# Side-chain replacements in an antibody Fv against a DUF433 domain-containing protein

The target is a DUF433 domain-containing protein, with the sequence: MTLAQDRIVIDPAVLGGQPVIRGTTITVESVIGLMADGWKEPDILAKHPALAPADIAACLSYARDLVHAKKVFPEA

The starting Fv, with its heavy chain (HC) and light chain (LC) each numbered sequentially, is: VH: QVQLVQSGAEVKKPGASVKVSCKAFGYTFTSYFIHWVRQAPGQGLEWVGWINPDDDNVNYAQKFQGRVTMTRDTSISTAYMELSRLRSDDTAVYYCARYKHSRRSLDIWGQGTMVTVSS VL: DIQMTQSPSSVSASVGDRVTIACRASESINNYLNWYQQRPGKAPQLLIYAASNLQSGVPSRFSGSGSGTDFTLTINSLQPEDFATYYCQQSYDRPATFGGGTKLEIK

Backbone model:
Amino acid sequence: MTLAQDRIVIDPAVLGGQPVIRGTTITVESVIGLMADGWKEPDILAKHPALAPADIAACLSYARDLVHAKKVFPEA
Amino acid sequence: QVQLVQSGAEVKKPGASVKVSCKAFGYTFTSYFIHWVRQAPGQGLEWVGWINPDDDNVNYAQKFQGRVTMTRDTSISTAYMELSRLRSDDTAVYYCARYKHSRRSLDIWGQGTMVTVSS
Amino acid sequence: DIQMTQSPSSVSASVGDRVTIACRASESINNYLNWYQQRPGKAPQLLIYAASNLQSGVPSRFSGSGSGTDFTLTINSLQPEDFATYYCQQSYDRPATFGGGTKLEIK
Repeated sequence: MTLAQDRIVIDPAVLGGQPVIRGTTITVESVIGLMADGWKEPDILAKHPALAPADIAACLSYARDLVHAKKVFPEA
Repeated sequence: QVQLVQSGAEVKKPGASVKVSCKAFGYTFTSYFIHWVRQAPGQGLEWVGWINPDDDNVNYAQKFQGRVTMTRDTSISTAYMELSRLRSDDTAVYYCARYKHSRRSLDIWGQGTMVTVSS
Repeated sequence: DIQMTQSPSSVSASVGDRVTIACRASESINNYLNWYQQRPGKAPQLLIYAASNLQSGVPSRFSGSGSGTDFTLTINSLQPEDFATYYCQQSYDRPATFGGGTKLEIK
């Protein structure tokens, strides 16, 4: 598993291989979803007490890296 | 009145284990993480790990992974830290502290437990 | 790991003085910075959370400032009970890390 910032792990045996924050079963998708729903960082941290603020930043970096990869390596 | 009360001082030989207790008073024990922090004589503070008393989930500093076990007994509002294969550089005061999640800070500290590992 | 560097390691000051203590993080921690006071022979006590907010019961002569990597604890009008060691601590990332401490001695 190779992830930016060493915080996001992908294990096929965990949640079908969804990216999760290391040491948790909290998916990157769920964190980004909360942000998209207008949740602020303190409320996200309150919902997920096992998270550190750095984990939320890692979810954004992961998404940014995916967007960057699409821009650099477009399909076809 | 909110407080954390820890077990008494321990003297151990190298290779032994120690289990320190931390009893919570005056608040809902399962609502706050308990962090463990140690301080070697004349030195600064070093984070050991945390336990979530609600679901028994733990997180340990890499330095202690494999030697530390954090547990709790919710029926007596008590958290425990066990450190195994002790060596002389484990000599320290071990603190438990309540983590105030909304402030991301350790707002209530136990009095500390001196663990001396004689070489 | 995020390294926290405090300066100075010790300071001598008189009652009534204004004292400042610096803390620098090895990477940005936004405002996730706490300050603790440890009197000799006692457990640490929380003074400041989120860089600038006073914990309940802390005298108003204590204040915190900064964000990102550079933070300051200020004690206005130093009192005899302020003789202690002060630690900064980041709560941005695991493992939580503490500065090396600043020992405040009263002249």

Every structure and outcome here reflects a computed prediction of the interface, not a laboratory measurement.

## HC F33→Y

Once HC F33→Y is introduced, the predicted interaction with the target weakens. In CDR-H1, F33 rests against target P49 and A50, whereas the tyrosine variant cannot be placed reliably. The added hydroxyl may be poorly accommodated beside this nonpolar patch. The starting Fv remains the working design.

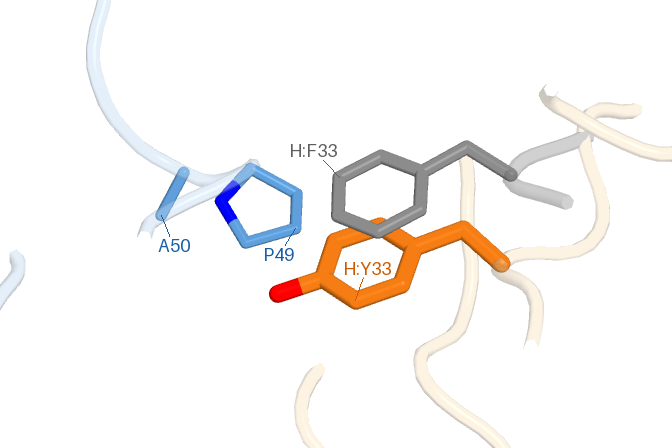
HC F33→Y beside target P49 and A50, with the old side chain in gray, the new one in orange and target residues in blue. Only one of the repeated predictions is pictured each time, with dashes for its possible hydrogen bonds; the text goes by what most predictions agree on, which may be fewer bonds.

## LC D93→F

In the prediction, LC D93→F seems to hurt binding. This CDR-L3 aspartate forms a salt bridge with target R7 and touches A54, although it also lies near the like charge of target D55. Phenylalanine removes the charge, and the modelled complex becomes uncertain. The attraction to R7 plausibly outweighs any repulsion from D55, and the aspartate stays.

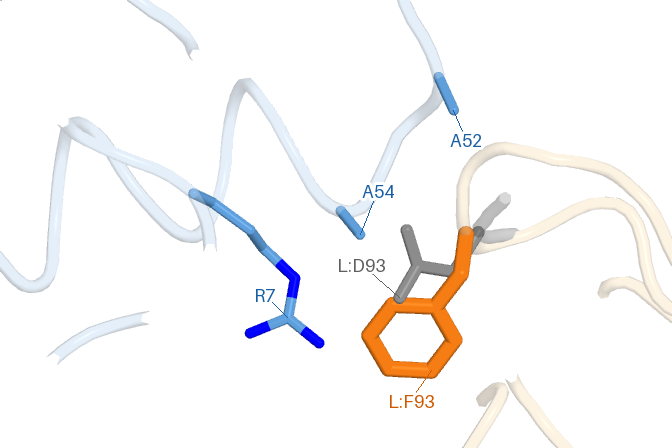
LC D93→F with target R7, A52 and A54.

## HC F33→L

The binder is altered by HC F33→L, and its predicted grip on the target loosens. Leucine is hydrophobic too, but no dependable arrangement emerges for this variant. Nonpolar character alone therefore seems insufficient: a branched side chain may cover target P49 and A50 less well than a flat ring.

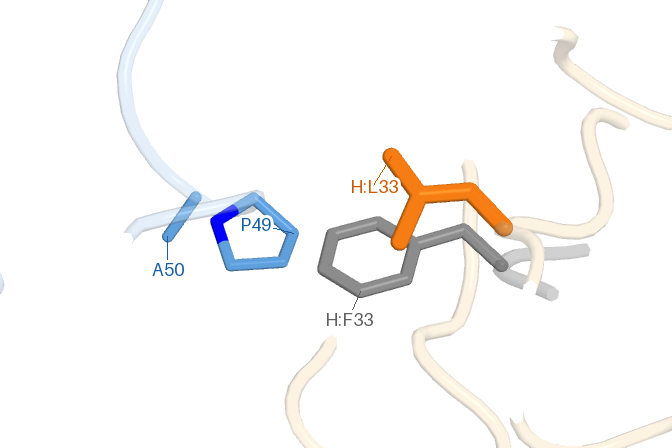
HC F33→L next to target P49 and A50.

## HC F33→T

The HC F33→T form of the binder is expected to grip the target less tightly. Threonine is short and partly polar, so it probably cannot reproduce the ring's contact with target P49 and A50, though the variant's position is too uncertain to show this directly. The working design keeps F33.

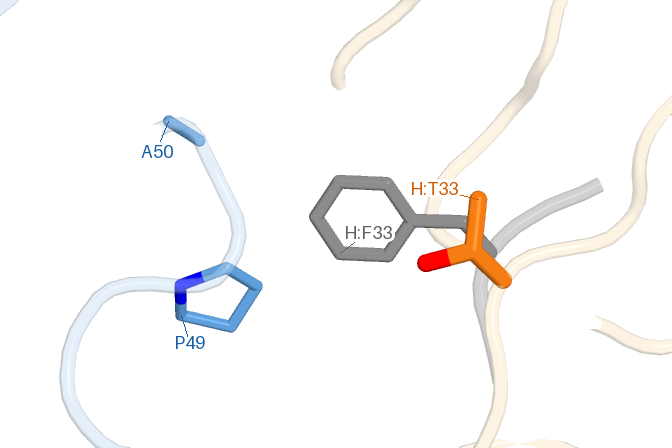
HC F33→T alongside target P49 and A50.

## HC H101→N

With HC H101→N, predicted binding improves greatly relative to the working design. The CDR-H3 histidine hydrogen-bonds to the backbone of target L45 and A46, both in a helix, and lies against these residues and P49. Asparagine keeps the bond to A46 and the contact with P49 while giving up the rest.

Elsewhere, HC N57 gains a hydrogen bond to the backbone of target G23, and LC D93 comes against target A52. One reading is that the smaller amide still satisfies the helix backbone while letting neighboring loops settle more favorably. This variant becomes the working design.

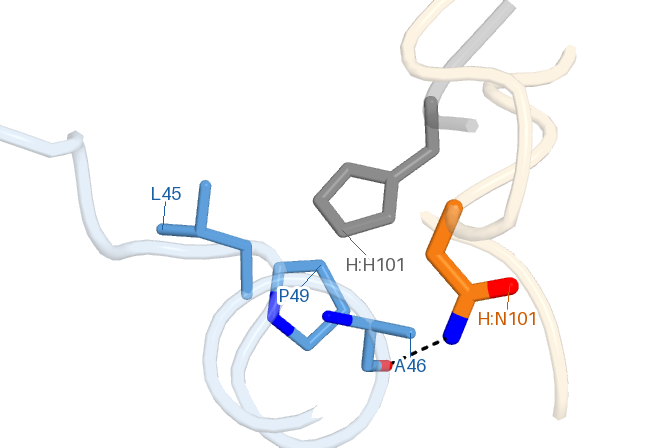
HC H101→N with target L45, A46 and P49.

## HC Y99→V

Once HC Y99→V is made, the modelled interaction weakens. In the working design, this CDR-H3 tyrosine leans on target P49; valine makes no lasting contact.

The wider interface also shifts. HC S102 now touches target P42, and HC R104 bonds to the backbone of target L45 and H48. However, HC W50 leaves target A50, and HC N57 and N101 lose their hydrogen bonds to target G23 and A46. The ring may help set the binder's orientation, and it is retained.

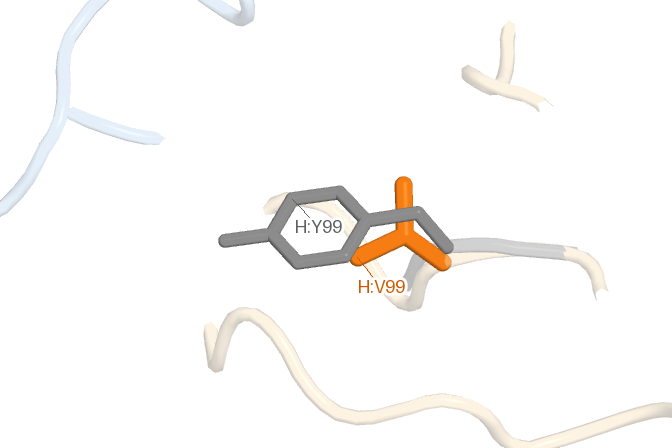
HC Y99→V, with the old binder laid onto the new pose and no target residue close enough to draw.

## HC N101→M

HC N101→M appears to hurt predicted binding severely. The methionine side chain cannot donate the hydrogen bond that asparagine gives to the backbone of target A46, and the variant has no well-defined placement. Taken with the histidine result, this suggests that the site suits a compact polar group. N101 stays.

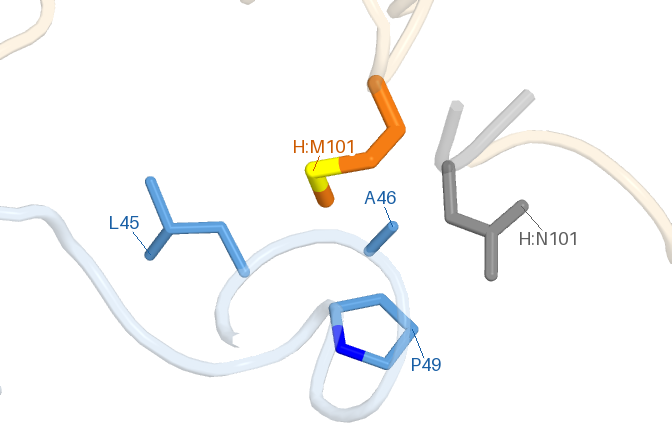
HC N101→M near target L45, A46 and P49.

## HC Y99→A

The replacement HC Y99→A loosens the binder's computed grip considerably. A methyl group takes the place of the ring that meets target P49, and no reliable complex is obtained. As with valine, the likely shortcoming is reach, so the working design keeps its tyrosine.

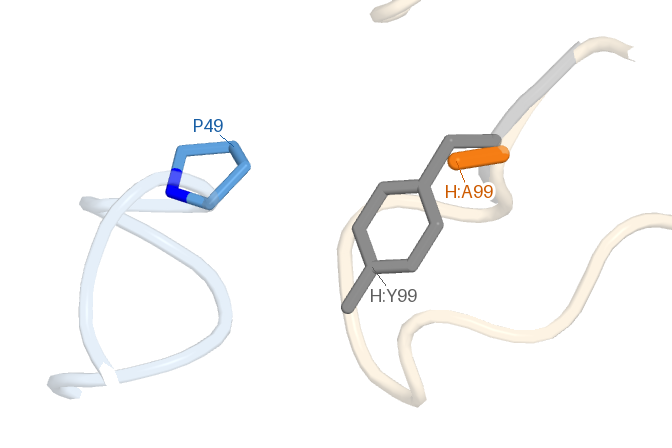
HC Y99→A and target P49, with the variant laid onto the earlier design's pose.

## HC N57→R

The HC N57→R variant is predicted to hold the target less tightly. In CDR-H2, asparagine hydrogen-bonds to the backbone of target G23, while the longer arginine only grazes G23, T24 and T25.

HC N101 switches its backbone partner from target A46 to L45, HC R104 meets target P53, and LC Y92 forms a main-chain hydrogen bond with target A54. Meanwhile, HC Y99 loses target P49 and LC D93 loses target A52. The new contacts apparently fail to repay the losses, and N57 is kept.

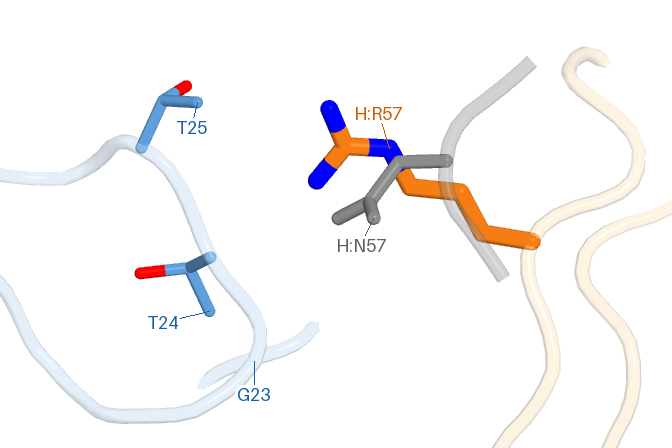
HC N57→R with target G23, T24 and T25.

## LC Y32→Q

With LC Y32→Q, predicted binding deteriorates sharply against the working design. This CDR-L1 tyrosine hydrogen-bonds to target E41 and lies against L45 and P53. Glutamine could in principle supply a hydrogen bond, but it lacks the broad aromatic surface, which may be why the variant finds no convincing fit. Y32 remains.

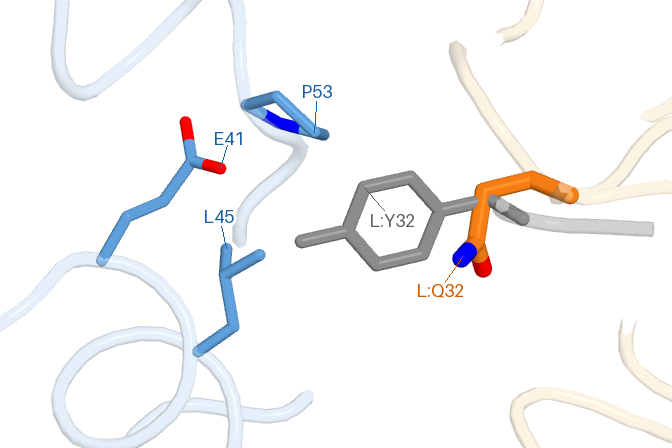
LC Y32→Q beside target E41, L45 and P53.

## HC K100→N

Once HC K100→N is introduced, the predicted interaction strengthens. Neither residue touches the target consistently, so contacts do not explain the gain. The position lies between HC Y99 and N101 in CDR-H3, where a shorter, neutral side chain might favor a useful loop shape. N100 joins N101 in the working design.

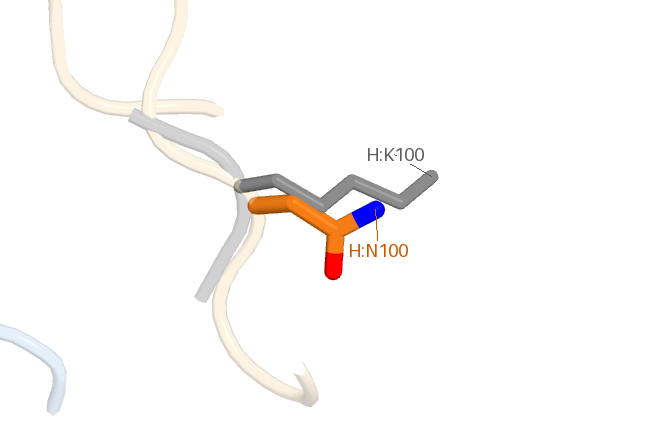
HC K100→N, with no target residue near enough to draw.

## LC N31→S

LC N31→S seems neutral for predicted binding. Although this CDR-L1 position adjoins LC Y32, neither asparagine nor serine engages the target steadily. Exchanging small polar residues here makes little apparent difference, and the replacement is not carried forward.

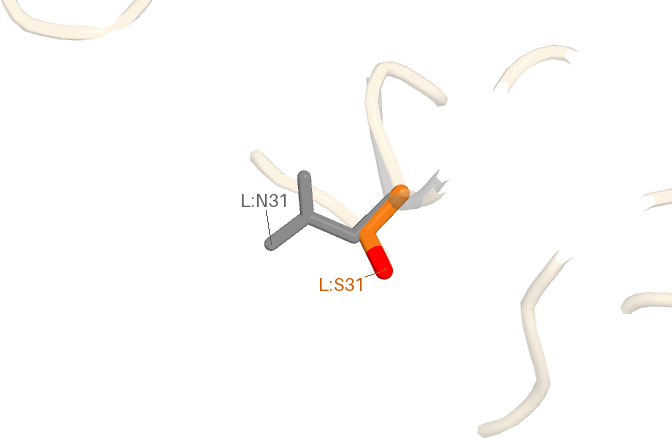
LC N31→S, with no target residue within drawing range.

## HC F33→Y with HC N100 and N101

The binder, now carrying HC N100 and N101, is altered by HC F33→Y. Its predicted grip becomes much looser. This time tyrosine is seen against target P49 and A50, just as phenylalanine is, so the contacts leave the loss unexplained. A cost for burying the hydroxyl would fit both tyrosine variants, but is only an inference. F33 is retained.

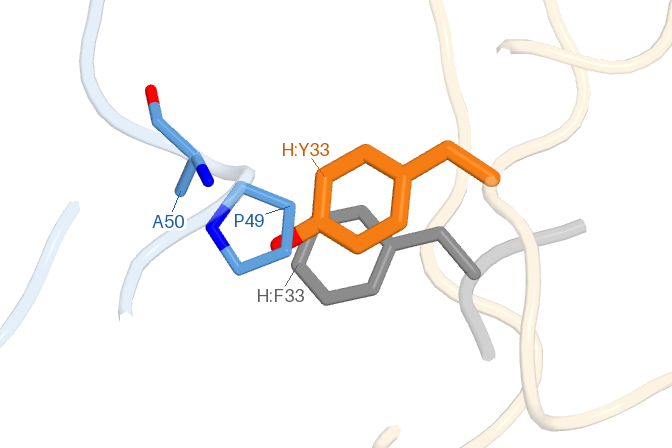
HC F33→Y shown with target P49 and A50.

## LC A96→F

The LC A96→F form of the binder is expected to grip the target more tightly. Neither side chain at this CDR-L3 position has a persistent target contact, so the benefit is presumably indirect. This part of the loop commonly faces the heavy chain, where a larger ring might fill space and brace the binding loops. F96 enters the working design.

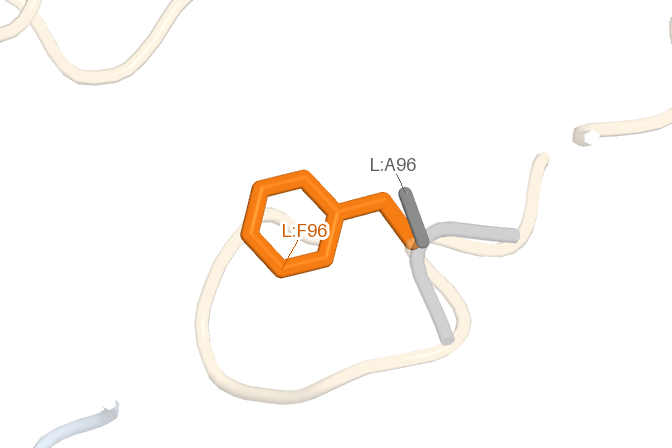
LC A96→F, with no target residue close enough to show.

## LC Y32→V

With LC Y32→V, computed binding falls far below that of the working design. Valine maintains none of tyrosine's contacts with target E41, L45 and P53. Packing is also lost between HC Y99 and target P49, HC N101 and target A46, and HC R104 and target L45. The tyrosine thus appears to support the seating of CDR-H3 as well, and it stays.

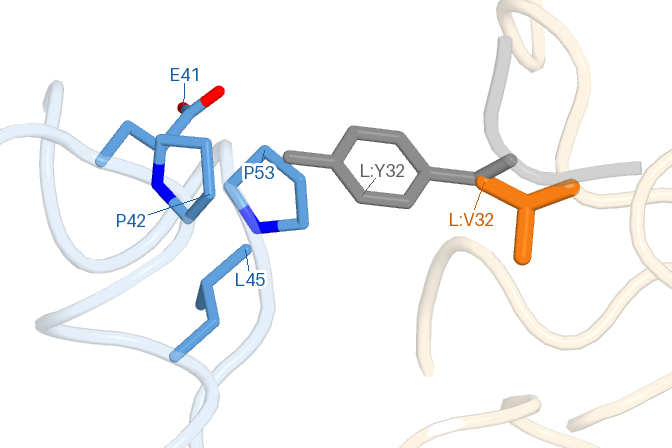
LC Y32→V with target E41, P42, L45 and P53.

## LC D93→Y

Once LC D93→Y is made, the predicted interaction weakens greatly. Aspartate pairs with target R7 and touches A52, whereas the tyrosine variant has no trustworthy placement. As with phenylalanine, the cause could be lost charge, added bulk or both. The working design is unchanged.

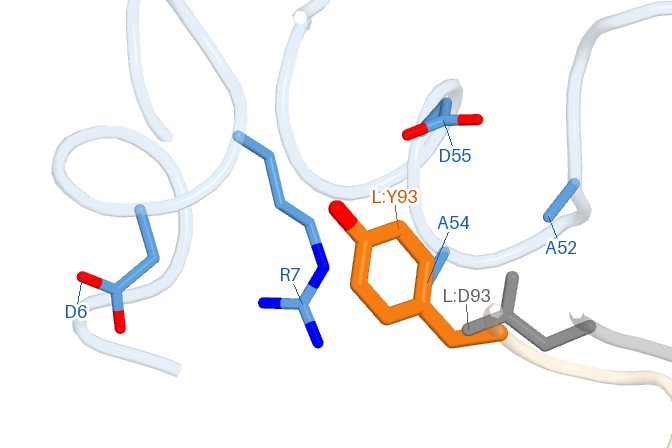
LC D93→Y among target D6, R7, A52, A54 and D55.

## The resulting design

The best design combines HC H101→N, HC K100→N and LC A96→F. Its interface is modelled with confidence, and its predicted binding is far better than that of the starting Fv.

Its sequence is: VH: QVQLVQSGAEVKKPGASVKVSCKAFGYTFTSYFIHWVRQAPGQGLEWVGWINPDDDNVNYAQKFQGRVTMTRDTSISTAYMELSRLRSDDTAVYYCARYNNSRRSLDIWGQGTMVTVSS VL: DIQMTQSPSSVSASVGDRVTIACRASESINNYLNWYQQRPGKAPQLLIYAASNLQSGVPSRFSGSGSGTDFTLTINSLQPEDFATYYCQQSYDRPFTFGGGTKLEIK

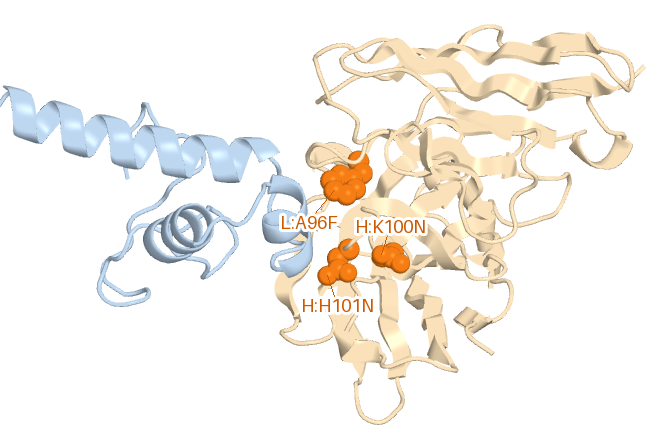
The whole final complex, with the target in pale blue, the binder in pale orange and side chains that differ from the start as orange spheres.

## What this target wants from a binder

The predictions favor aromatic rings over the target's nonpolar residues. HC F33, W50 and Y99 cover the P49–A50 loop, while LC Y32 and Y92 meet target P53. LC Y32 also lies against target L45 and bonds to E41, a combination well suited to tyrosine. At HC 33, phenylalanine is preferred to tyrosine, leucine and threonine.

Exposed target backbone favors compact hydrogen-bonding groups: asparagine at HC 101 for A46 and at HC 57 for G23. Arginines reach other backbone sites, HC R104 at target L51 and LC R94 at target A50. Complementary charges complete the interface, pairing LC D93 with target R7 and LC R94 with target D55. Away from direct contact, HC N100 and LC F96 are favored, possibly because they support the loops.

The predictions argue against shrinking the rings at HC 33, HC 99 or LC 32, placing longer side chains at HC 57 or HC 101, and exchanging the acid at LC 93 for an aromatic residue.